Biochemist: The target is a proteophosphoglycan from Pseudomonadota, possibly a single domain of it.

Target sequence: MATGLDDIERQARGARDYDNPPLERWHPPLSGDIPIVIEADGSWYHDGGRIERDAIVRLFASILRREDDGDYYLVTPGEKWRIEVVAHALVVTDIEARGAAPPLLWATLNTGREVCIDADHPLFLDTDREGVAALRLPHGLSALFTRAAWYRLVDLAREREGRMVVQSGELLFDLGEVER

Starting binder: MSSSDSYERLIRSLERNSEEGRRIVAAYKRRKRSGGSSSVSEEEEEAVEQLEYQLFLYEEALGDLR

Backbone model:
Amino acid sequence: MATGLDDIERQARGARDYDNPPLERWHPPLSGDIPIVIEADGSWYHDGGRIERDAIVRLFASILRREDDGDYYLVTPGEKWRIEVVAHALVVTDIEARGAAPPLLWATLNTGREVCIDADHPLFLDTDREGVAALRLPHGLSALFTRAAWYRLVDLAREREGRMVVQSGELLFDLGEVER
Amino acid sequence: MSSSDSYERLIRSLERNSEEGRRIVAAYKRRKRSGGSSSVSEEEEEAVEQLEYQLFLYEEALGDLR
Repeated sequence: MATGLDDIERQARGARDYDNPPLERWHPPLSGDIPIVIEADGSWYHDGGRIERDAIVRLFASILRREDDGDYYLVTPGEKWRIEVVAHALVVTDIEARGAAPPLLWATLNTGREVCIDADHPLFLDTDREGVAALRLPHGLSALFTRAAWYRLVDLAREREGRMVVQSGELLFDLGEVER
Repeated sequence: MSSSDSYERLIRSLERNSEEGRRIVAAYKRRKRSGGSSSVSEEEEEAVEQLEYQLFLYEEALGDLR
């Protein structure tokens, strides 16, 4: 049996979404609340103690889902635990244009995950935070731009009819009015 | 339920999920080796790759969870 080449090709194709297990398949009953809080800066706490280890944050973020009730849950096949999220569950720490005309914008999240800004992951403005950009993510999640990432995004924008507009591939995103 | 108890239950649930995931991946690899690429679908391969990544995340965190 000669399967090595097929394995290599499959591994390469499947690499793009490694930190996103099949949450859509799991619908267990609510088990309760866990006193975990995600602060606006993307830091995680359990019982008021900072969860310092990035590996734990990455694992927990991979099972995080926001449901239609607006609440956030850590989900496994058999259990679901409500947590608290102060603003957005994630933050965008950097942004980079990749490729050639037109380039695609890629966001780096605080978990280290890289996400393309595209139709599946669009930018939007967070009205509760003075119109700072956020990125839509799978499973009802979103990531708020840090100040540094926001300034980089604005640097990539162009003015169109009094509005700041940024491009990723064929898509245009409105970032709000140009300030004097 | 104490905050310790809920956190520990979550961790044990992740351990159970990872043990089942390891069995699924092992069975998939055994079947693929004996039956070649025609014995598995593209959808199944993608699901297994997602599962392999979840196992990676769990193992990366494992020492800190126990």

Structural biologist: Every structure and binding outcome here is a computed prediction, not a measurement.

Biochemist: The first design is R9L/L57I. Binder Arg9 forms a salt bridge with target Glu79 and rests on Trp81; binder Leu57 meets target Leu59. Is the predicted effect on affinity positive, negative, or null?

Structural biologist: Strongly negative. The binder shifts, and its Ile57 only grazes target Arg58. Leu9 keeps the tryptophan contact but cannot pair with glutamate, which may contribute.

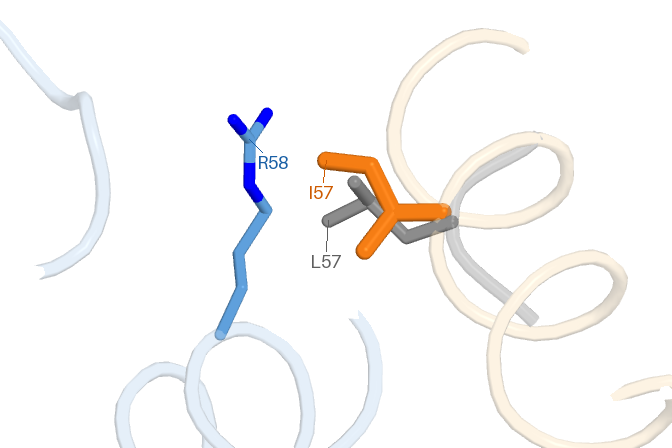
L57I near target Arg58, with the old binder superimposed on the new pose; old side chains are gray, new ones orange and target residues blue. Dashes in these pictures mark polar contacts in a single prediction; the description keeps to bonds found in a majority of the models.

Biochemist: Next is Y7S/S37Y/E49S. Binder Tyr7 lies against target Ile36, His46 and Phe60, Glu49 brushes target Tyr18, and Ser37 has no steady partner. Is predicted binding worse or better?

Structural biologist: Much worse, with no reliable placement of the binder. Serine probably cannot fill the ring's space, though the other mutations may matter.

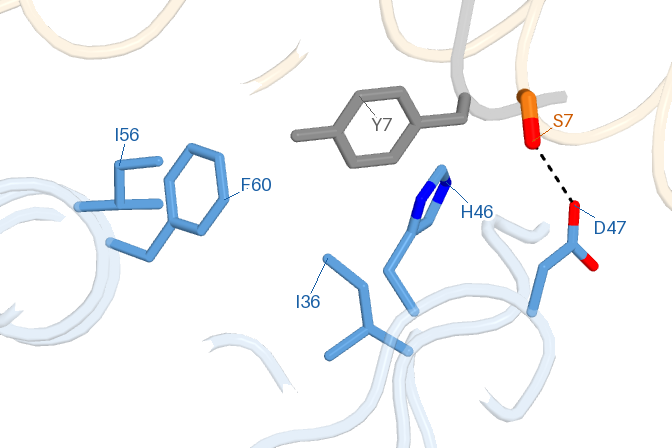
Y7S with target Ile36, His46 and Phe60.

Biochemist: In S6V/I11A/E60T, binder Ser6 starts against target Trp81, Ile11 against Phe60, and Glu60 against Ala55, with a salt bridge to Arg58. Is this a predicted gain, loss, or neutral?

Structural biologist: A large loss, leaving the binding mode uncertain. Removing hydrophobic surface and a charge pair together could explain it.

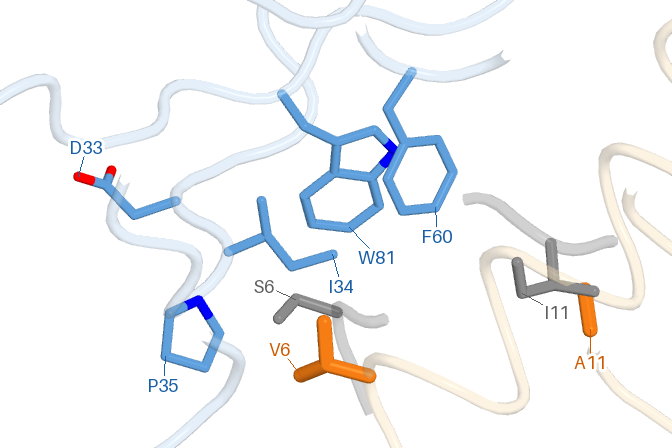
S6V and I11A with target Ile34, Phe60 and Trp81.

Biochemist: Does E45N/E49D/Q50R reduce predicted affinity? Binder Glu45 has no steady partner, Glu49 skims target Tyr18, and Gln50 skims target Asn20 and Pro22.

Structural biologist: Yes, it seems to decrease. Binder Asn45 and Asp49 find no lasting contact, and Arg50 just reaches target Ala15 and Arg16, where like charges may repel. The binder moves, losing contacts with target Pro21, Leu59 and Phe60.

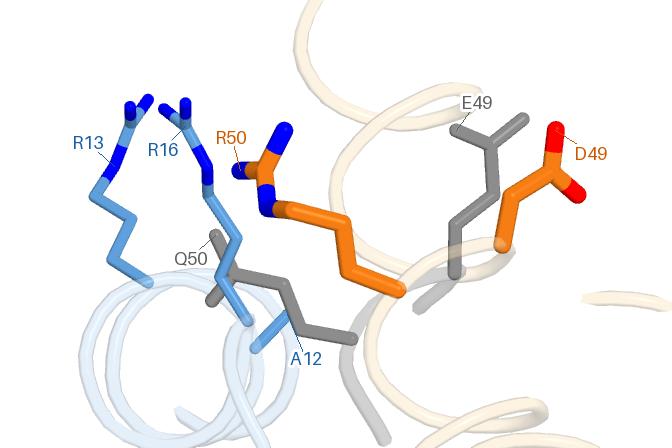
Q50R and E49D with target Ala12, Arg13 and Arg16, the old binder superimposed on the new pose.

Biochemist: Y7V/Y53L replaces the binder ring beside target Ile36, His46 and Phe60, and another beside Tyr18 and Asp19. Would it be expected to bind better or worse?

Structural biologist: Far worse, apparently; the model cannot settle on a complex. Valine is hydrophobic but short, so position 7 may need bulk, although Y53L confounds that reading.

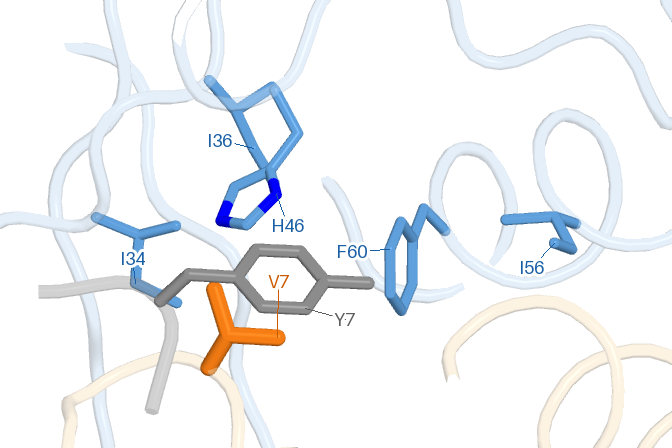
Y7V with target Ile36, His46 and Phe60.

Biochemist: Now S37P/A61G. Binder Ser37 is in a loop with no steady target contact; Ala61, in the second helix, sits against target Ala55, Ile56 and Leu59. Is the predicted effect positive, negative, or null?

Structural biologist: Positive, and this becomes the working design. Pro37 stays off the target and Gly61 only brushes those residues. The pose shifts, bringing binder Leu62 onto target Leu59 while binder Ile11, Leu14 and Leu57 lose some packing. Glycine might let the helix resettle, or proline stiffen the loop; the contacts alone don't explain it.

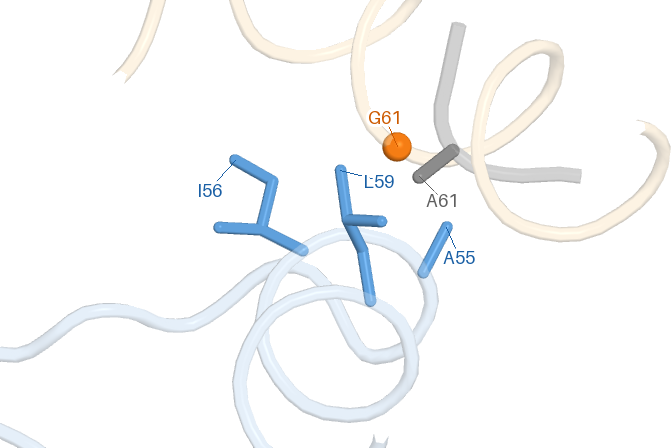
A61G with target Ala55, Ile56 and Leu59.

Biochemist: With L14A/E60D, is modelled binding worse or better? Binder Leu14 nestles among target Leu59, Phe60 and Ile63, while Glu60 now just grazes Ala55.

Structural biologist: Much worse, with no dependable pose. I suspect alanine leaves a gap in that hydrophobic patch.

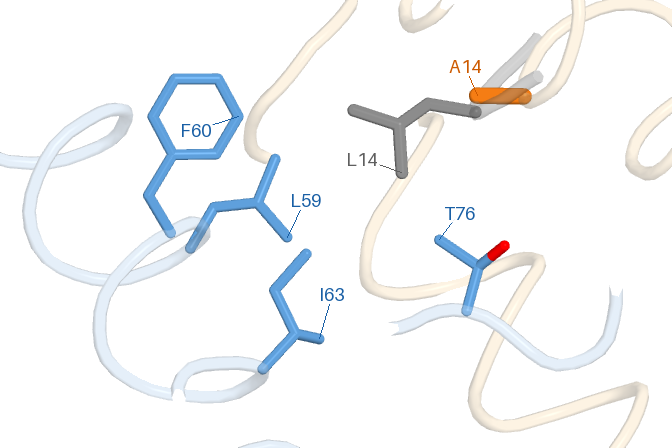
L14A with target Leu59, Phe60 and Ile63.

Biochemist: Binder Leu57 lightly contacts target Arg58, Leu59 and Ser62, and Leu65 covers target Ile56 and Phe60. Would you label L57F/L65P a predicted gain, loss, or neutral?

Structural biologist: A large loss. In a shifted pose, Phe57 meets target Ser62, but Pro65 holds nothing, and binder Asp64 loses its salt bridge to target Arg53. Proline probably disturbs the helix end.

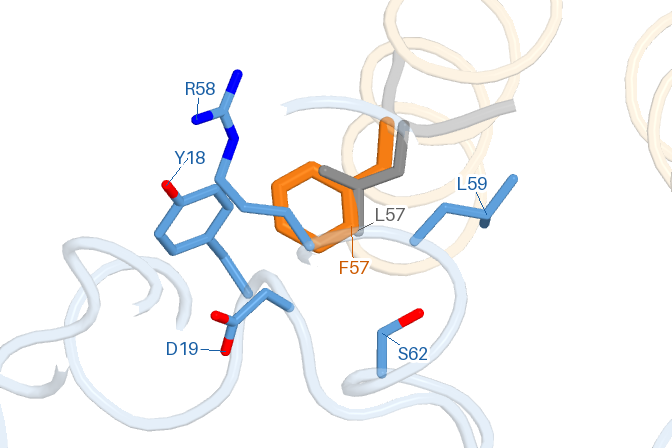
L57F with target Arg58, Leu59 and Ser62.

Biochemist: Does L10Y/Y53A/L65F reduce computed affinity? Binder Leu10 sits among target Ile34, Phe60 and Trp81, Tyr53 by Tyr18 and Asp19, and Leu65 on Ile56 and Phe60.

Structural biologist: Yes, sharply, and no convincing complex emerges. Tyrosine may crowd the site around position 10, but it isn't tested alone.

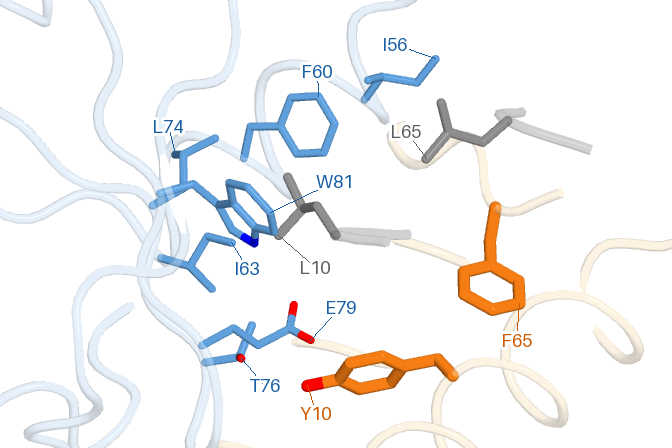
L10Y and L65F with target Ile56, Phe60 and Trp81, the variant superimposed on the earlier pose.

Biochemist: L10V/L65I changes those same binder leucines, which both touch target Phe60. Should it bind better or worse in the model?

Structural biologist: Worse, apparently. Val10 keeps target Ile34 and Trp81, and Ile65 keeps Ile56, but both lose Phe60, though binder Ile11 regains it. These beta-branched side chains seem to lack leucine's reach.

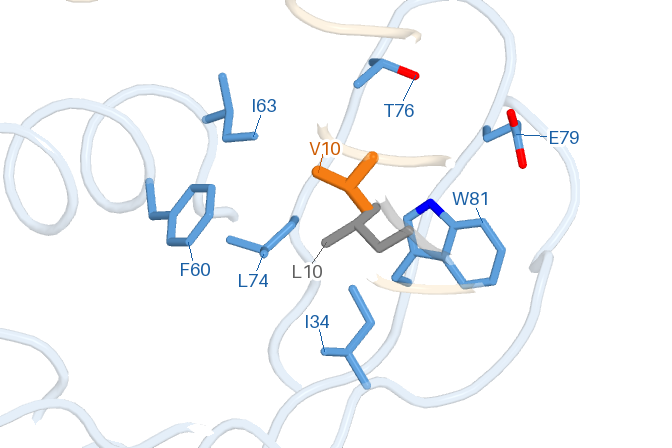
L10V with target Ile34, Phe60 and Trp81.

Biochemist: Take G61A/L65F. Binder Gly61 skims target Ala55, Ile56 and Leu59, and Leu65 lies on Ile56 and Phe60. Is the predicted effect positive, negative, or null?

Structural biologist: Negative. Ala61 restores closer packing, while Phe65 trades target Phe60 for Leu59, and binder Gln54 loses a hydrogen bond to target Ser62. Either mutation could be responsible; closer packing doesn't guarantee improvement.

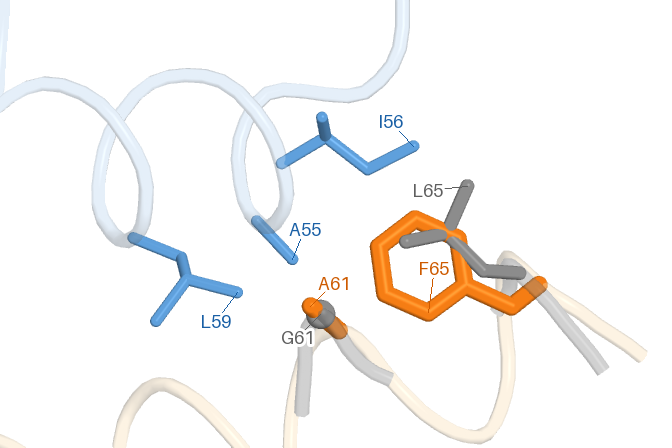
G61A and L65F with target Ala55, Ile56 and Leu59, the old binder superimposed on the new pose.

Biochemist: Is predicted binding worse or better with L10K/N17T/E60K? Binder Leu10 contacts target Ile34, Phe60 and Trp81, Asn17 meets Pro77, and Glu60 brushes Ala55.

Structural biologist: Much worse, and the binder's position is unresolved. Lys10 would put a charge among hydrophobic residues, a plausible cost.

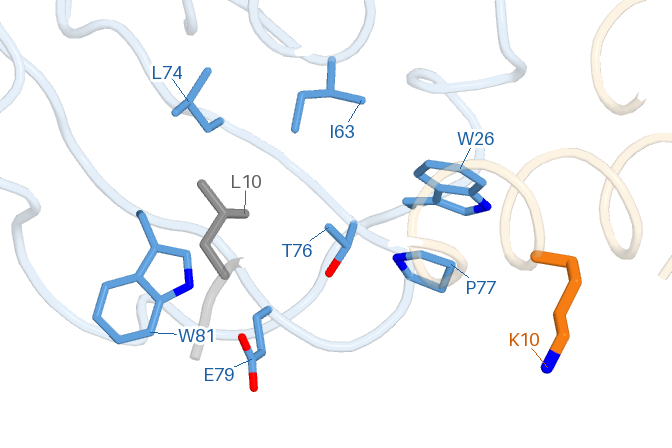
L10K with target Leu74, Glu79 and Trp81, the variant superimposed on the earlier pose.

Biochemist: Next, S6P/Y7F/E44L. Binder Ser6 touches target Trp81, Tyr7 touches Ile36, His46 and Phe60, and Glu44 has no steady partner. Predicted gain, loss, or neutral?

Structural biologist: Gain, so this is now the working design. Pro6 adds target Ile34, and Phe7 keeps the ring's contacts without the hydroxyl. Leu44 reaches target Leu5 and Glu9, where glutamate might have been repelled. Binder Ala27 and Tyr28 also meet Leu5, and Arg31 pairs with Glu9, though binder Ser3 loses its contacts. The broader interface probably helps, but no single mutation can be credited.

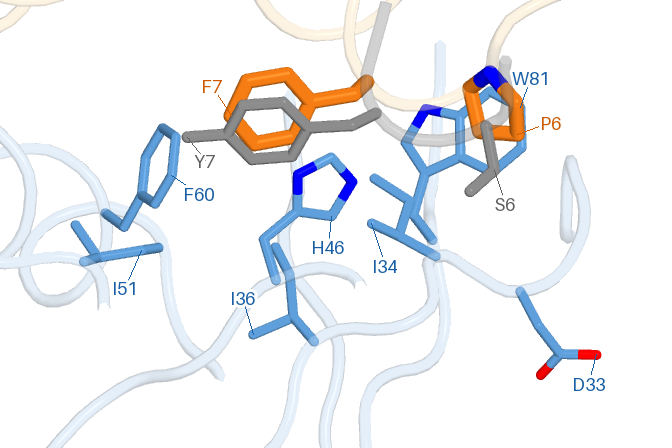
Y7F and S6P with target Ile34, Ile36, His46, Phe60 and Trp81.

Biochemist: Does L14I/E43Y/L44R reduce expected affinity? Binder Leu14 contacts target Leu59, Phe60 and Ile63, Glu43 contacts Ala12, and Leu44 contacts Leu5 and Glu9.

Structural biologist: Yes, greatly, with no trustworthy pose. Isoleucine may fit the leucine's site poorly, and arginine may suit target Leu5 badly despite the nearby glutamate.

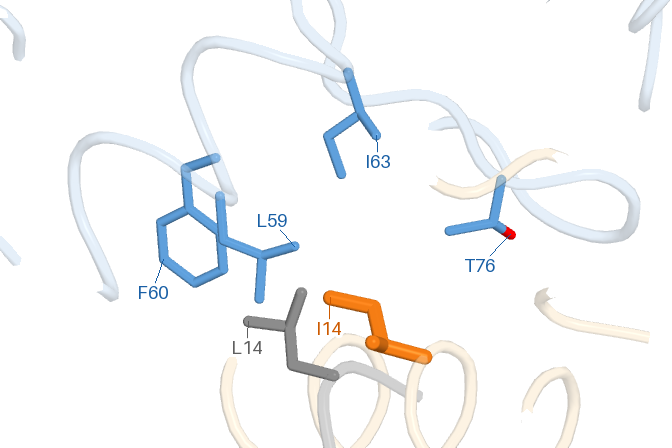
L14I with target Leu59, Phe60 and Ile63.

Biochemist: Binder Gln50 hydrogen-bonds to the backbone of target Tyr18 and Asn20 and lies against Tyr18 and Asp19; Gly63 has no steady contact. After Q50N/G63E, would predicted binding be better or worse?

Structural biologist: Far worse, apparently. Neither new residue engages the target, and the binder shifts, pulling its Ile24 off target Gly4 and Leu5. Asparagine may be too short for those hydrogen bonds, though G63E could contribute.

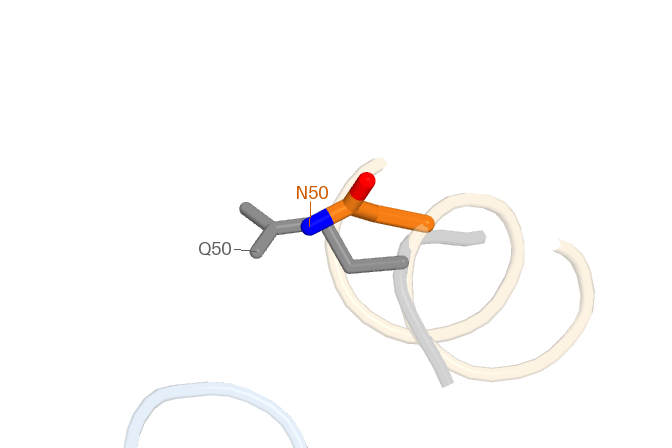
Q50N, with the old binder superimposed on the new pose and no target residue close enough to draw.

Biochemist: Which design is best overall?

Structural biologist: The one carrying S6P/Y7F/S37P/E44L/A61G, predicted to bind far better than the start, with a confidently modelled interface.

Its sequence: MSSSDPFERLIRSLERNSEEGRRIVAAYKRRKRSGGPSSVSEELEEAVEQLEYQLFLYEEGLGDLR

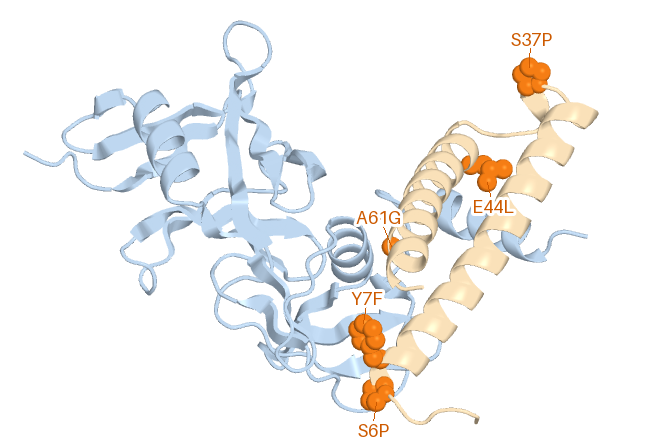
The final complex, with the target pale blue, the binder pale orange and side chains differing from the start as orange spheres.

Biochemist: What does this target want from a binder?

Structural biologist: Mutations came in groups, so individual preferences are inferences. The predictions favor hydrophobic coverage of target Phe60 and its surroundings: an aromatic ring at binder position 7 and leucines at 10, 14 and 65, with Pro6 beside target Ile34 and Trp81. They also favor covering target Leu5 with binder Ile24, Tyr28 and Leu44, and accommodate glycine at 61 and proline at 37.

Around those patches, they favor salt bridges from binder Arg9, Arg31 and Asp64 to target Glu79, Glu9 and Arg53, respectively, and glutamine at 50 to reach the target's backbone. They argue against small residues at 7 or 14, charge or extra bulk at 10, proline at 65, and swapping the central leucines for beta-branched residues.